An aspartate, the second of two in a row on a helix, was the most distinctive residue of the site. It placed a negative charge close to an arginine and a leucine on the same helix, so that acidic, basic and greasy surface lay within a short distance. The target was a cold-shock protein from Auritidibacter, possibly one domain of it, and the site lay in its helical C-terminal half. The binder was a nanobody, whose three variable loops (CDR1, CDR2 and CDR3) usually make most of the contacts.

Target sequence: MPTGKVKFYDAEKGFGFIRTDDGQDIHLPSSALPAEVNKVRAGTRVEFGLAESRRGPQALSVQFLEKTPSVVKNTRPHAHDMASVVDDLIRLLDHASTELRKGKYPSSHQAQRIAQVMRRVADDFDA

Starting nanobody: QVQLQESGGGLVQAGGSLRLSCAASGNTVVILFMGWYRQAPGKEREFVASISLAGSTYYADSVKGRFTISRDNAKNTVYLQMNSLKPEDTAVYYCAVSVRTAPLGRGNADYWGQGTQVTVSS

Modelled complex:
């Protein structure tokens, strides 16, 4: 299934667009979103089906990838489970800060993991 | 979907050691917790050990001091070093992962391996 990022979604008008990974803009109707979703942030990574319409291709059956917990649910993690993940992030950032002070960035894999955890924590706080 | 491949099980005498490995693949999201459960015949599956992405460890009381969990994030692999093995440790050991903000042991795992048999003889 194709993947991309939400370019924008206007909940009042009930539509938006997805920028595919290969650079195309695809119409995102409200009917393609899961029934419980009424807000989607720009930059949200998604996997979706394509359907042909008279107005061109449009998204179908959108699924949110790891960066979207805040757009799918209103359920906040239990506080002490959240604390466990926050403690992990603090340790990861502490290590990264020490290495950055020496002029050394984390590897691209390590940086990506740090970013993924940061996004998860941010979305969980926003829940 | 996440696929888990265990290895390292087998037969060992009491007091001996084994090291289990489990490689994860196919994940599109960060794996926050990796760990191990076990199930002896006729018993419920029970939590053994868990490790977070940053290396924080959690152990069942029955294995503390004897088992050591570790994780290689570059290989997406979790290990269980099992020392001072007892006949009571005989079980099928399951690799497990969580992609949710909940440690293994307090919630269910999101994905499970097929299991590897560990048998500890007298």
């Amino acid at each position: 299934m194709p993947t991309g990022k939400v370019k924008f979604y206007d909940a009042e008008k009930g539509f938006g667009f997805i920028r595919t990974d290969d650079g195309q803009d695809i119409h995102l109707p409200s009917s393609a979103l899961p029934a419980e979703v009424n807000k989607v942030r720009a930059g949200t990574r998604v996997e979706f089906g394509l359907a042909e319409s008279r107005r061109g291709p449009q998204a179908l059956s959108v699924q949110f990838l790891e960066k979207t917990p805040s757009v799918v649910k209103n359920t906040r993690p239990h506080a002490h489970d959240m604390a466990s993940v926050v403690d992990d992030l603090i340790r990861l950032l502490d290590h990264a800060s020490t290495e950055l002070r020496k002029g050394k960035y984390p590897s691209s894999h390590q940086a990506q993991r740090i970013a993924q955890v940061m996004r998860r924590v941010a979305d969980d706080f926003d829940a | 979907q996440v696929q888990l491949q265990e290895s390292g099980g087998g037969l060992v005498q009491a007091g001996g050691s084994l090291r289990l490995s489990c490689a994860a693949s196919g994940n599109t999201v960060v794996i926050l917790f990796m760990g191990w459960y076990r199930q002896a015949p006729g018993k419920e599956r029970e939590f053994v050990a868990s490790i977070s992405l940053a290396g924080s460890t959690y152990y069942a009381d029955s294995v503390k001091g004897r088992f050591t969990i570790s994780r290689d994030n570059a290989k997406n692999t979790v290990y269980l070093q099992m020392n001072s093995l007892k006949p009571e440790d005989t079980a099928v050991y399951y690799c497990a992962v969580s992609v949710r903000t909940a440690p293994l042991g307090r919630g269910n795992a999101d994905y499970w391996g097929q299991g590897t048999q560990v048998t500890v003889s007298s």

The aspartate described above is Asp88 of the target, with Arg91 and Leu92 beside it. Residues are numbered sequentially along each chain, not by an antibody scheme. The structures and the binding outcomes alike were computed, not measured, and either could be mistaken. For the starting nanobody, no placement on the target was predicted reliably enough for contacts to be read. It served as the first working design.

### Mutant T101P

The mutation T101P replaced a threonine in the binder's CDR3. What Thr101 touched could not be said, since the working design had no dependable pose. The exchange removed a hydroxyl and introduced a rigid ring into the loop.

Predicted binding by the T101P variant resembled that of the working design, which was kept. The mutant had no dependable pose either, so the contacts did not explain the result.

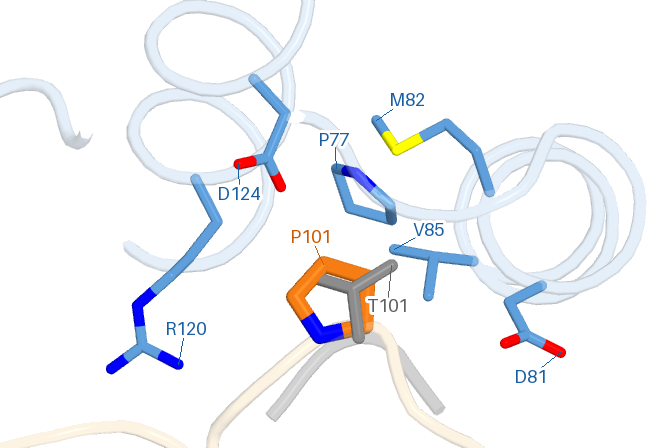
Close-up of T101P, with the old side chain in gray, the new one in orange and target residues Pro77, Asp81, Met82, Val85, Arg120 and Asp124 in blue. These views use one predicted model apiece and draw its polar contacts as dashes; the discussion ignores those that don't recur across predictions.

### Mutant S52R

Ser52 lay in CDR2, and its partners on the target were likewise unknown. S52R exchanged this small, polar side chain for a long, positively charged one. With acidic residues on the target's helices, an attraction was conceivable, but so was a clash.

Benchmarked against the working design, the S52R variant was predicted to rank lower for binding, and Ser52 was retained. Arg52 had no contacts that could be trusted. Its much greater size may have been the difficulty.

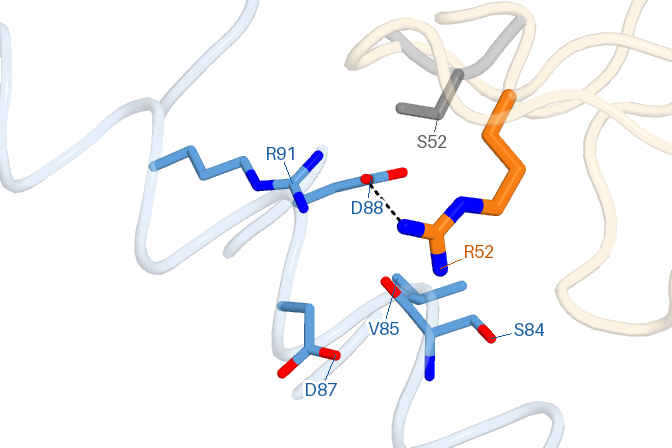
Close-up of S52R, drawn with target residues Ser84, Val85, Asp87, Asp88 and Arg91.

### Mutant F33Y

F33Y added a single hydroxyl to an aromatic ring in CDR1. The contacts of Phe33 were not known at this stage. The mutation kept the ring and nearly all of the side chain's bulk, while making its tip polar.

In silico, the F33Y variant's affinity was on par with that of the working design, which stayed as it was. No reliable contacts emerged for Tyr33. The preserved aromatic ring probably accounted for the small effect.

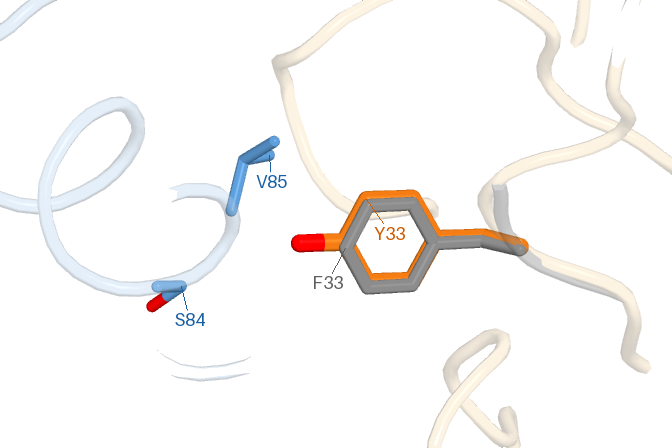
Close-up of F33Y, the old binder laid onto the new pose, with target residues Ser84 and Val85.

### Mutant R106H

Arg106 stood in the later part of CDR3, again without contacts that could be assigned. R106H replaced its long, positively charged side chain with a shorter aromatic one that is only partly charged near neutral pH.

With R106H adopted, the binder was predicted to bind the target as before, and the mutation was not carried forward. The pose of His106 was also uncertain, so it remained open whether either side chain met an acidic partner.

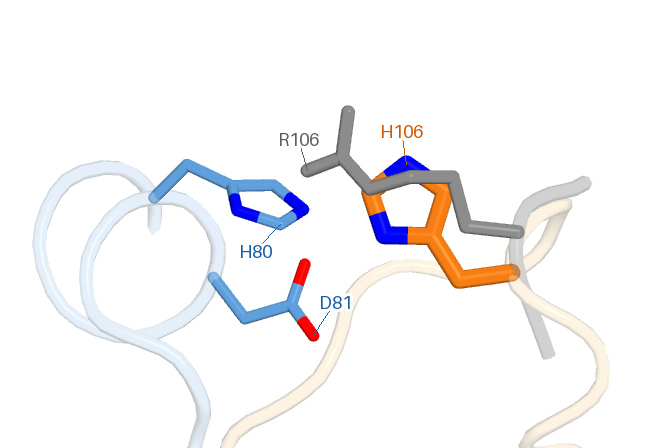
Close-up of R106H, with target residues His80 and Asp81.

### Mutant A54K

Ala54 sat in CDR2, two positions after Ser52. Its small methyl side chain offered little surface for contact, and none could be identified. A54K put a long, flexible chain with a positive charge in its place.

Predicted binding by the A54K variant trailed that of the working design, so Ala54 remained. Lys54 had no trustworthy contacts. Its reach and charge evidently brought no predicted gain, even on a target rich in acidic residues, and the cause was not visible.

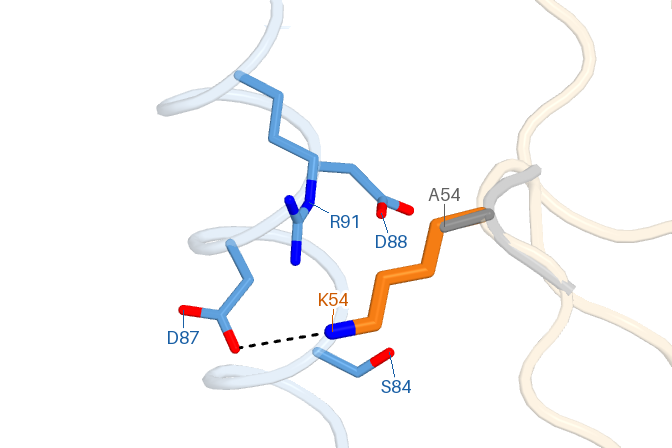
Close-up of A54K, the old binder laid onto the new pose, with target residues Ser84, Asp87, Asp88 and Arg91.

### Mutant A54F

A54F tested the same CDR2 position with a large, nonpolar aromatic side chain. The contacts of Ala54 were still undetermined. Unlike lysine, phenylalanine carried no charge, but its ring was bulky and rigid.

Benchmarked against the working design, the A54F variant was predicted to rank lower for binding, and the alanine was kept again. Phe54 could not be placed with confidence. The stiff bulk of the ring may have fitted poorly.

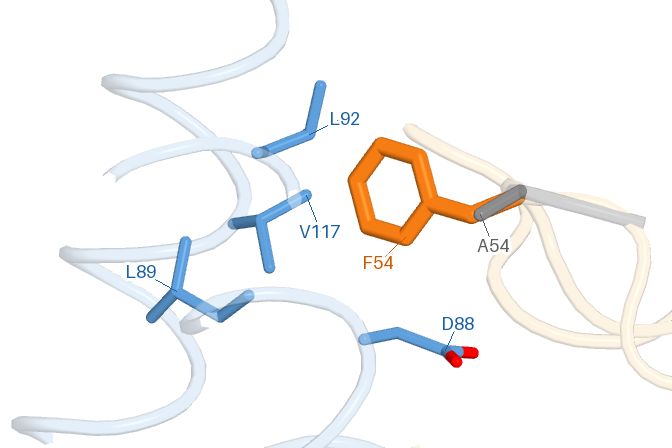
Close-up of A54F, the old binder laid onto the new pose, with target residues Asp88, Leu89, Leu92 and Val117.

### Mutant T28D

Thr28 lay at the start of CDR1, with no contacts established. T28D replaced its neutral, polar side chain with a negatively charged one of similar size.

In silico, the T28D variant's affinity was on par with that of the working design, and Thr28 was retained. Asp28 showed no dependable contacts. The new charge appeared to be tolerated, though nothing in the model showed why.

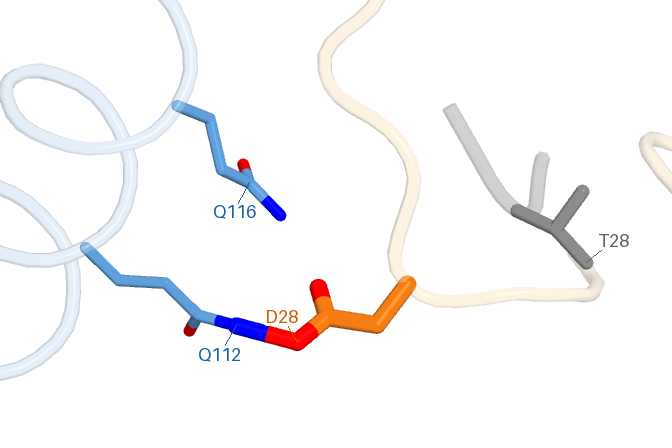
Close-up of T28D, with target residues Gln112 and Gln116.

### Mutant S56D

S56D introduced a negative charge towards the end of CDR2. Ser56 was small and polar, and its surroundings at the interface were unresolved. An aspartate there could have been drawn to a target arginine or repelled by an aspartate.

With S56D adopted, the binder was predicted to bind the target as before, and the working design did not change. No contact of Asp56 could be read with confidence, so neither attraction nor repulsion could be demonstrated.

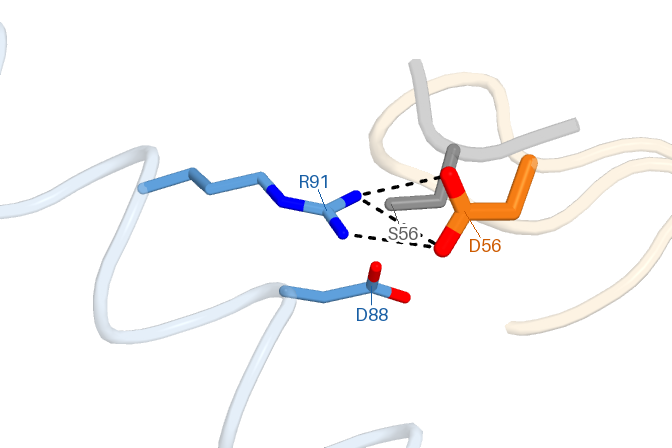
Close-up of S56D, with target residues Asp88 and Arg91.

### Mutant S52F

S52F returned to the CDR2 serine whose replacement by arginine had been tried earlier. The partners of Ser52 were still unknown. This time the new side chain was large, aromatic and uncharged.

Predicted binding by the S52F variant trailed that of the working design, and the serine stayed. Phe52 had no reliable pose. Arginine and phenylalanine differ in charge but are both much larger than serine, which suggested that size was the shared problem.

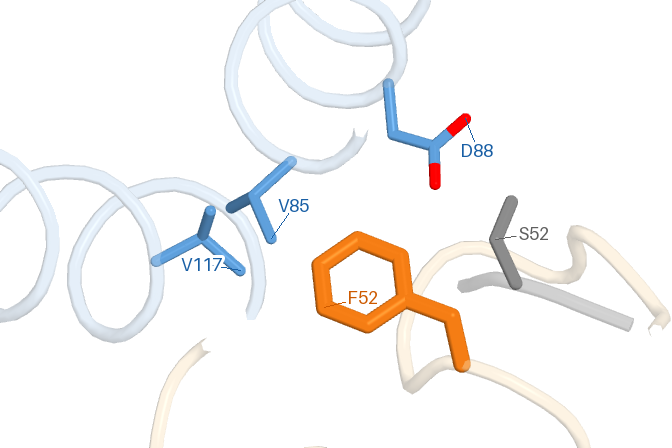
Close-up of S52F, with target residues Val85, Asp88 and Val117.

### Mutant Y58S

Tyr58 lay at the far end of CDR2. Y58S removed its aromatic ring and left a small hydroxyl-bearing side chain. Whether the tyrosine touched the target was not known.

Benchmarked against the working design, the Y58S variant was predicted to rank equally for binding, and Tyr58 was kept. Ser58 gave no dependable contacts. So large a loss of side chain without a predicted penalty suggested that the ring contributed little.

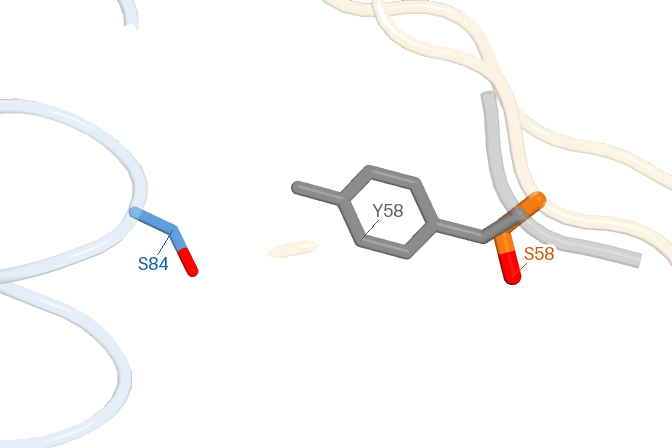
Close-up of Y58S, with target residue Ser84.

### Mutant S52P

S52P was a third replacement of the CDR2 serine, whose contacts remained unassigned. Proline is compact, like serine, but it has no hydroxyl and makes the backbone stiffer.

In silico, the S52P variant's affinity was on par with that of the working design, which again went forward unchanged. Pro52 had no trustworthy pose. The result agreed with the view that position 52 accepted compact side chains more readily than large ones.

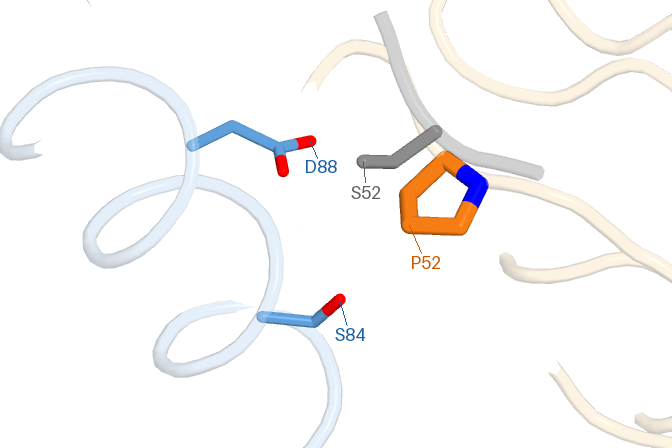
Close-up of S52P, with target residues Ser84 and Asp88.

### Mutant A54M

A54M was the third mutation at the CDR2 alanine, which still had no identifiable contacts. Methionine is long and flexible like lysine, but uncharged. It is nonpolar like phenylalanine, but has no rigid ring.

With A54M adopted, the binder was predicted to bind the target much more tightly, and the mutant became the new working design. A pose could now be read. Met54 packed against the target's Asp88, Arg91 and Leu92, and its backbone hydrogen-bonded to Asp88. A side chain at once long, flexible and uncharged probably suited this mixed surface.

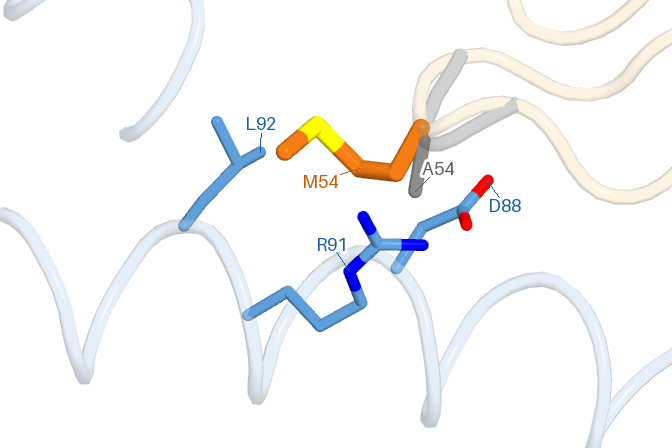
Close-up of A54M, the old binder laid onto the new pose, with target residues Asp88, Arg91 and Leu92.

### Mutant F33M

F33M was made in the design that now carried Met54. There, Phe33 of CDR1 packed against Val85 of the target. The mutation kept a nonpolar side chain but replaced the flat ring with a flexible chain.

Predicted binding by the F33M variant trailed that of the working design by a wide margin, and Phe33 was retained. The dependable pose was lost, and Met33 had no contacts that could be read. Loss of the aromatic ring was the likely cause, since tyrosine, which keeps it, had earlier been predicted to be neutral.

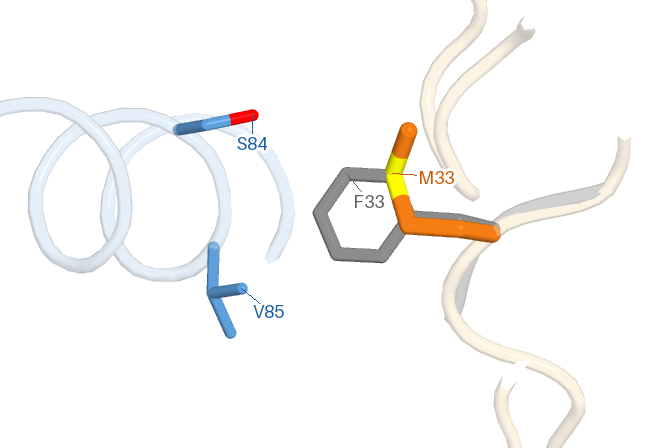
Close-up of F33M, the variant laid onto the earlier design's pose, with target residues Ser84 and Val85.

### Mutant P103M

Pro103, in the middle of CDR3, packed against Asp81 of the target. P103M exchanged its compact ring for a longer, more flexible nonpolar side chain.

Benchmarked against the working design, the P103M variant was predicted to rank higher for binding, and it became the new working design, with Met54 and Met103 together. Met103 kept the contact with Asp81 and added one with Ser84. The pose also shifted, and Phe33 gained packing on Ser84. The longer side chain probably helped by covering more surface, though the shift may have contributed.

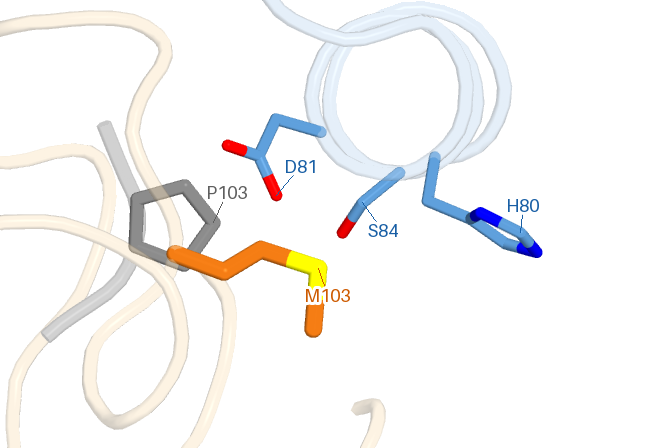
Close-up of P103M, with target residues His80, Asp81 and Ser84.

### Mutant A102R

Ala102, next to Met103 in CDR3, made only a marginal contact with Asp81. A102R introduced a long, positively charged side chain close to this negatively charged target residue.

In silico, the A102R variant's affinity was on par with that of the working design, and Ala102 was kept. Arg102 still did little more than graze Asp81, and no salt bridge was modelled. The opposite charges therefore brought no visible gain, which fitted the unchanged prediction.

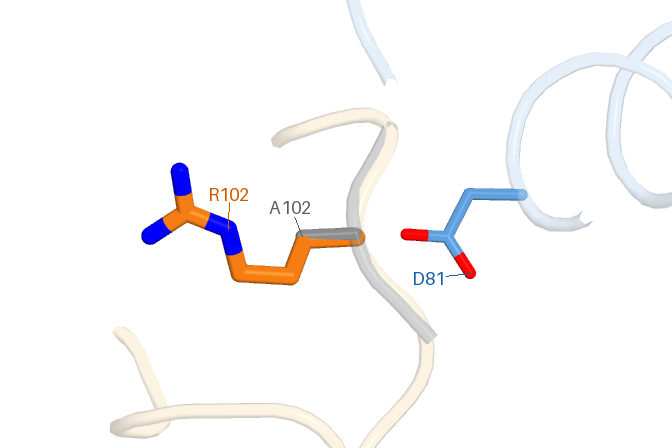
Close-up of A102R, with target residue Asp81.

### Mutant V29H

Val29 in CDR1 came only slightly into contact with Gln116 of the target. V29H put a larger, more polar aromatic ring in its place.

With V29H adopted, the binder was predicted to bind the target more loosely, and the mutation was dropped. His29 itself packed against Gln112, Arg113 and Gln116. The pose shifted, however. Leu53 gained packing on Asp88 and Asn76 a hydrogen bond to Arg113, while Thr28 and Val30 lost their backbone hydrogen bonds to Gln116, and Val30 its packing on Val117. The larger ring may have displaced CDR1, at a cost that its new contacts did not repay.

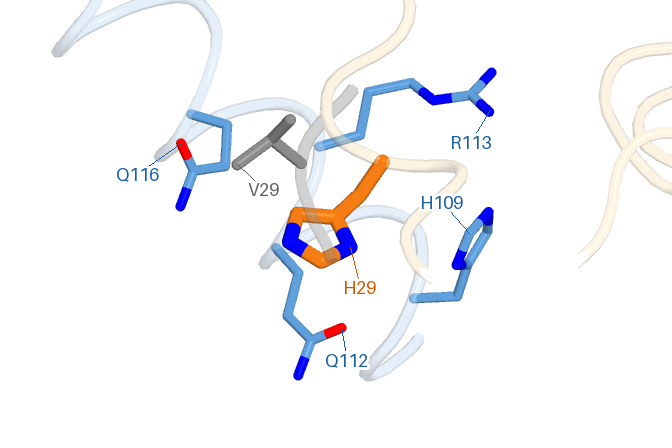
Close-up of V29H, the old binder laid onto the new pose, with target residues His109, Gln112, Arg113 and Gln116.

### The best design and what the target favoured

The best design overall was the starting nanobody with A54M and P103M. It was predicted to bind far better than the start, through an interface modelled with moderate confidence.

Final nanobody: QVQLQESGGGLVQAGGSLRLSCAASGNTVVILFMGWYRQAPGKEREFVASISLMGSTYYADSVKGRFTISRDNAKNTVYLQMNSLKPEDTAVYYCAVSVRTAMLGRGNADYWGQGTQVTVSS

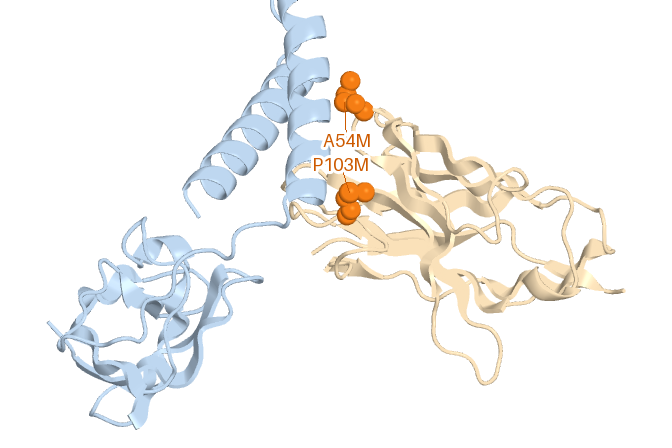
The whole final complex, with the target in pale blue, the binder in pale orange and the side chains that differ from the start as orange spheres.

The predictions favored a long, flexible, uncharged side chain at position 54, where methionine lay over Asp88, Arg91 and Leu92; lysine and phenylalanine were both predicted to be worse. Position 33 called for an aromatic ring against Ser84 and Val85. Tyrosine appeared acceptable, although it was tested before a dependable pose existed, whereas methionine was strongly disfavored. At position 103, a longer nonpolar side chain over Asp81 and Ser84 was preferred to proline.

Position 52 was best kept small. Serine hydrogen-bonded to Asp88 in the final model, yet proline had ranked level in the starting design, so the value of that bond was uncertain. In CDR1, the backbones of Thr28 and Val30 held Gln116, and a bulky residue at position 29 was best avoided.

In CDR3, Thr101 packed among Pro77, Asp81, Met82 and Val85 and hydrogen-bonded to Asp124, while Arg106 formed a salt bridge with Asp81. Both looked useful in the model, but their replacements had ranked level in the starting design, so their importance was unproven. Added charge was no shortcut on this acidic surface: arginine at position 52 and lysine at position 54 were predicted to weaken binding, and arginine at position 102 to leave it unchanged.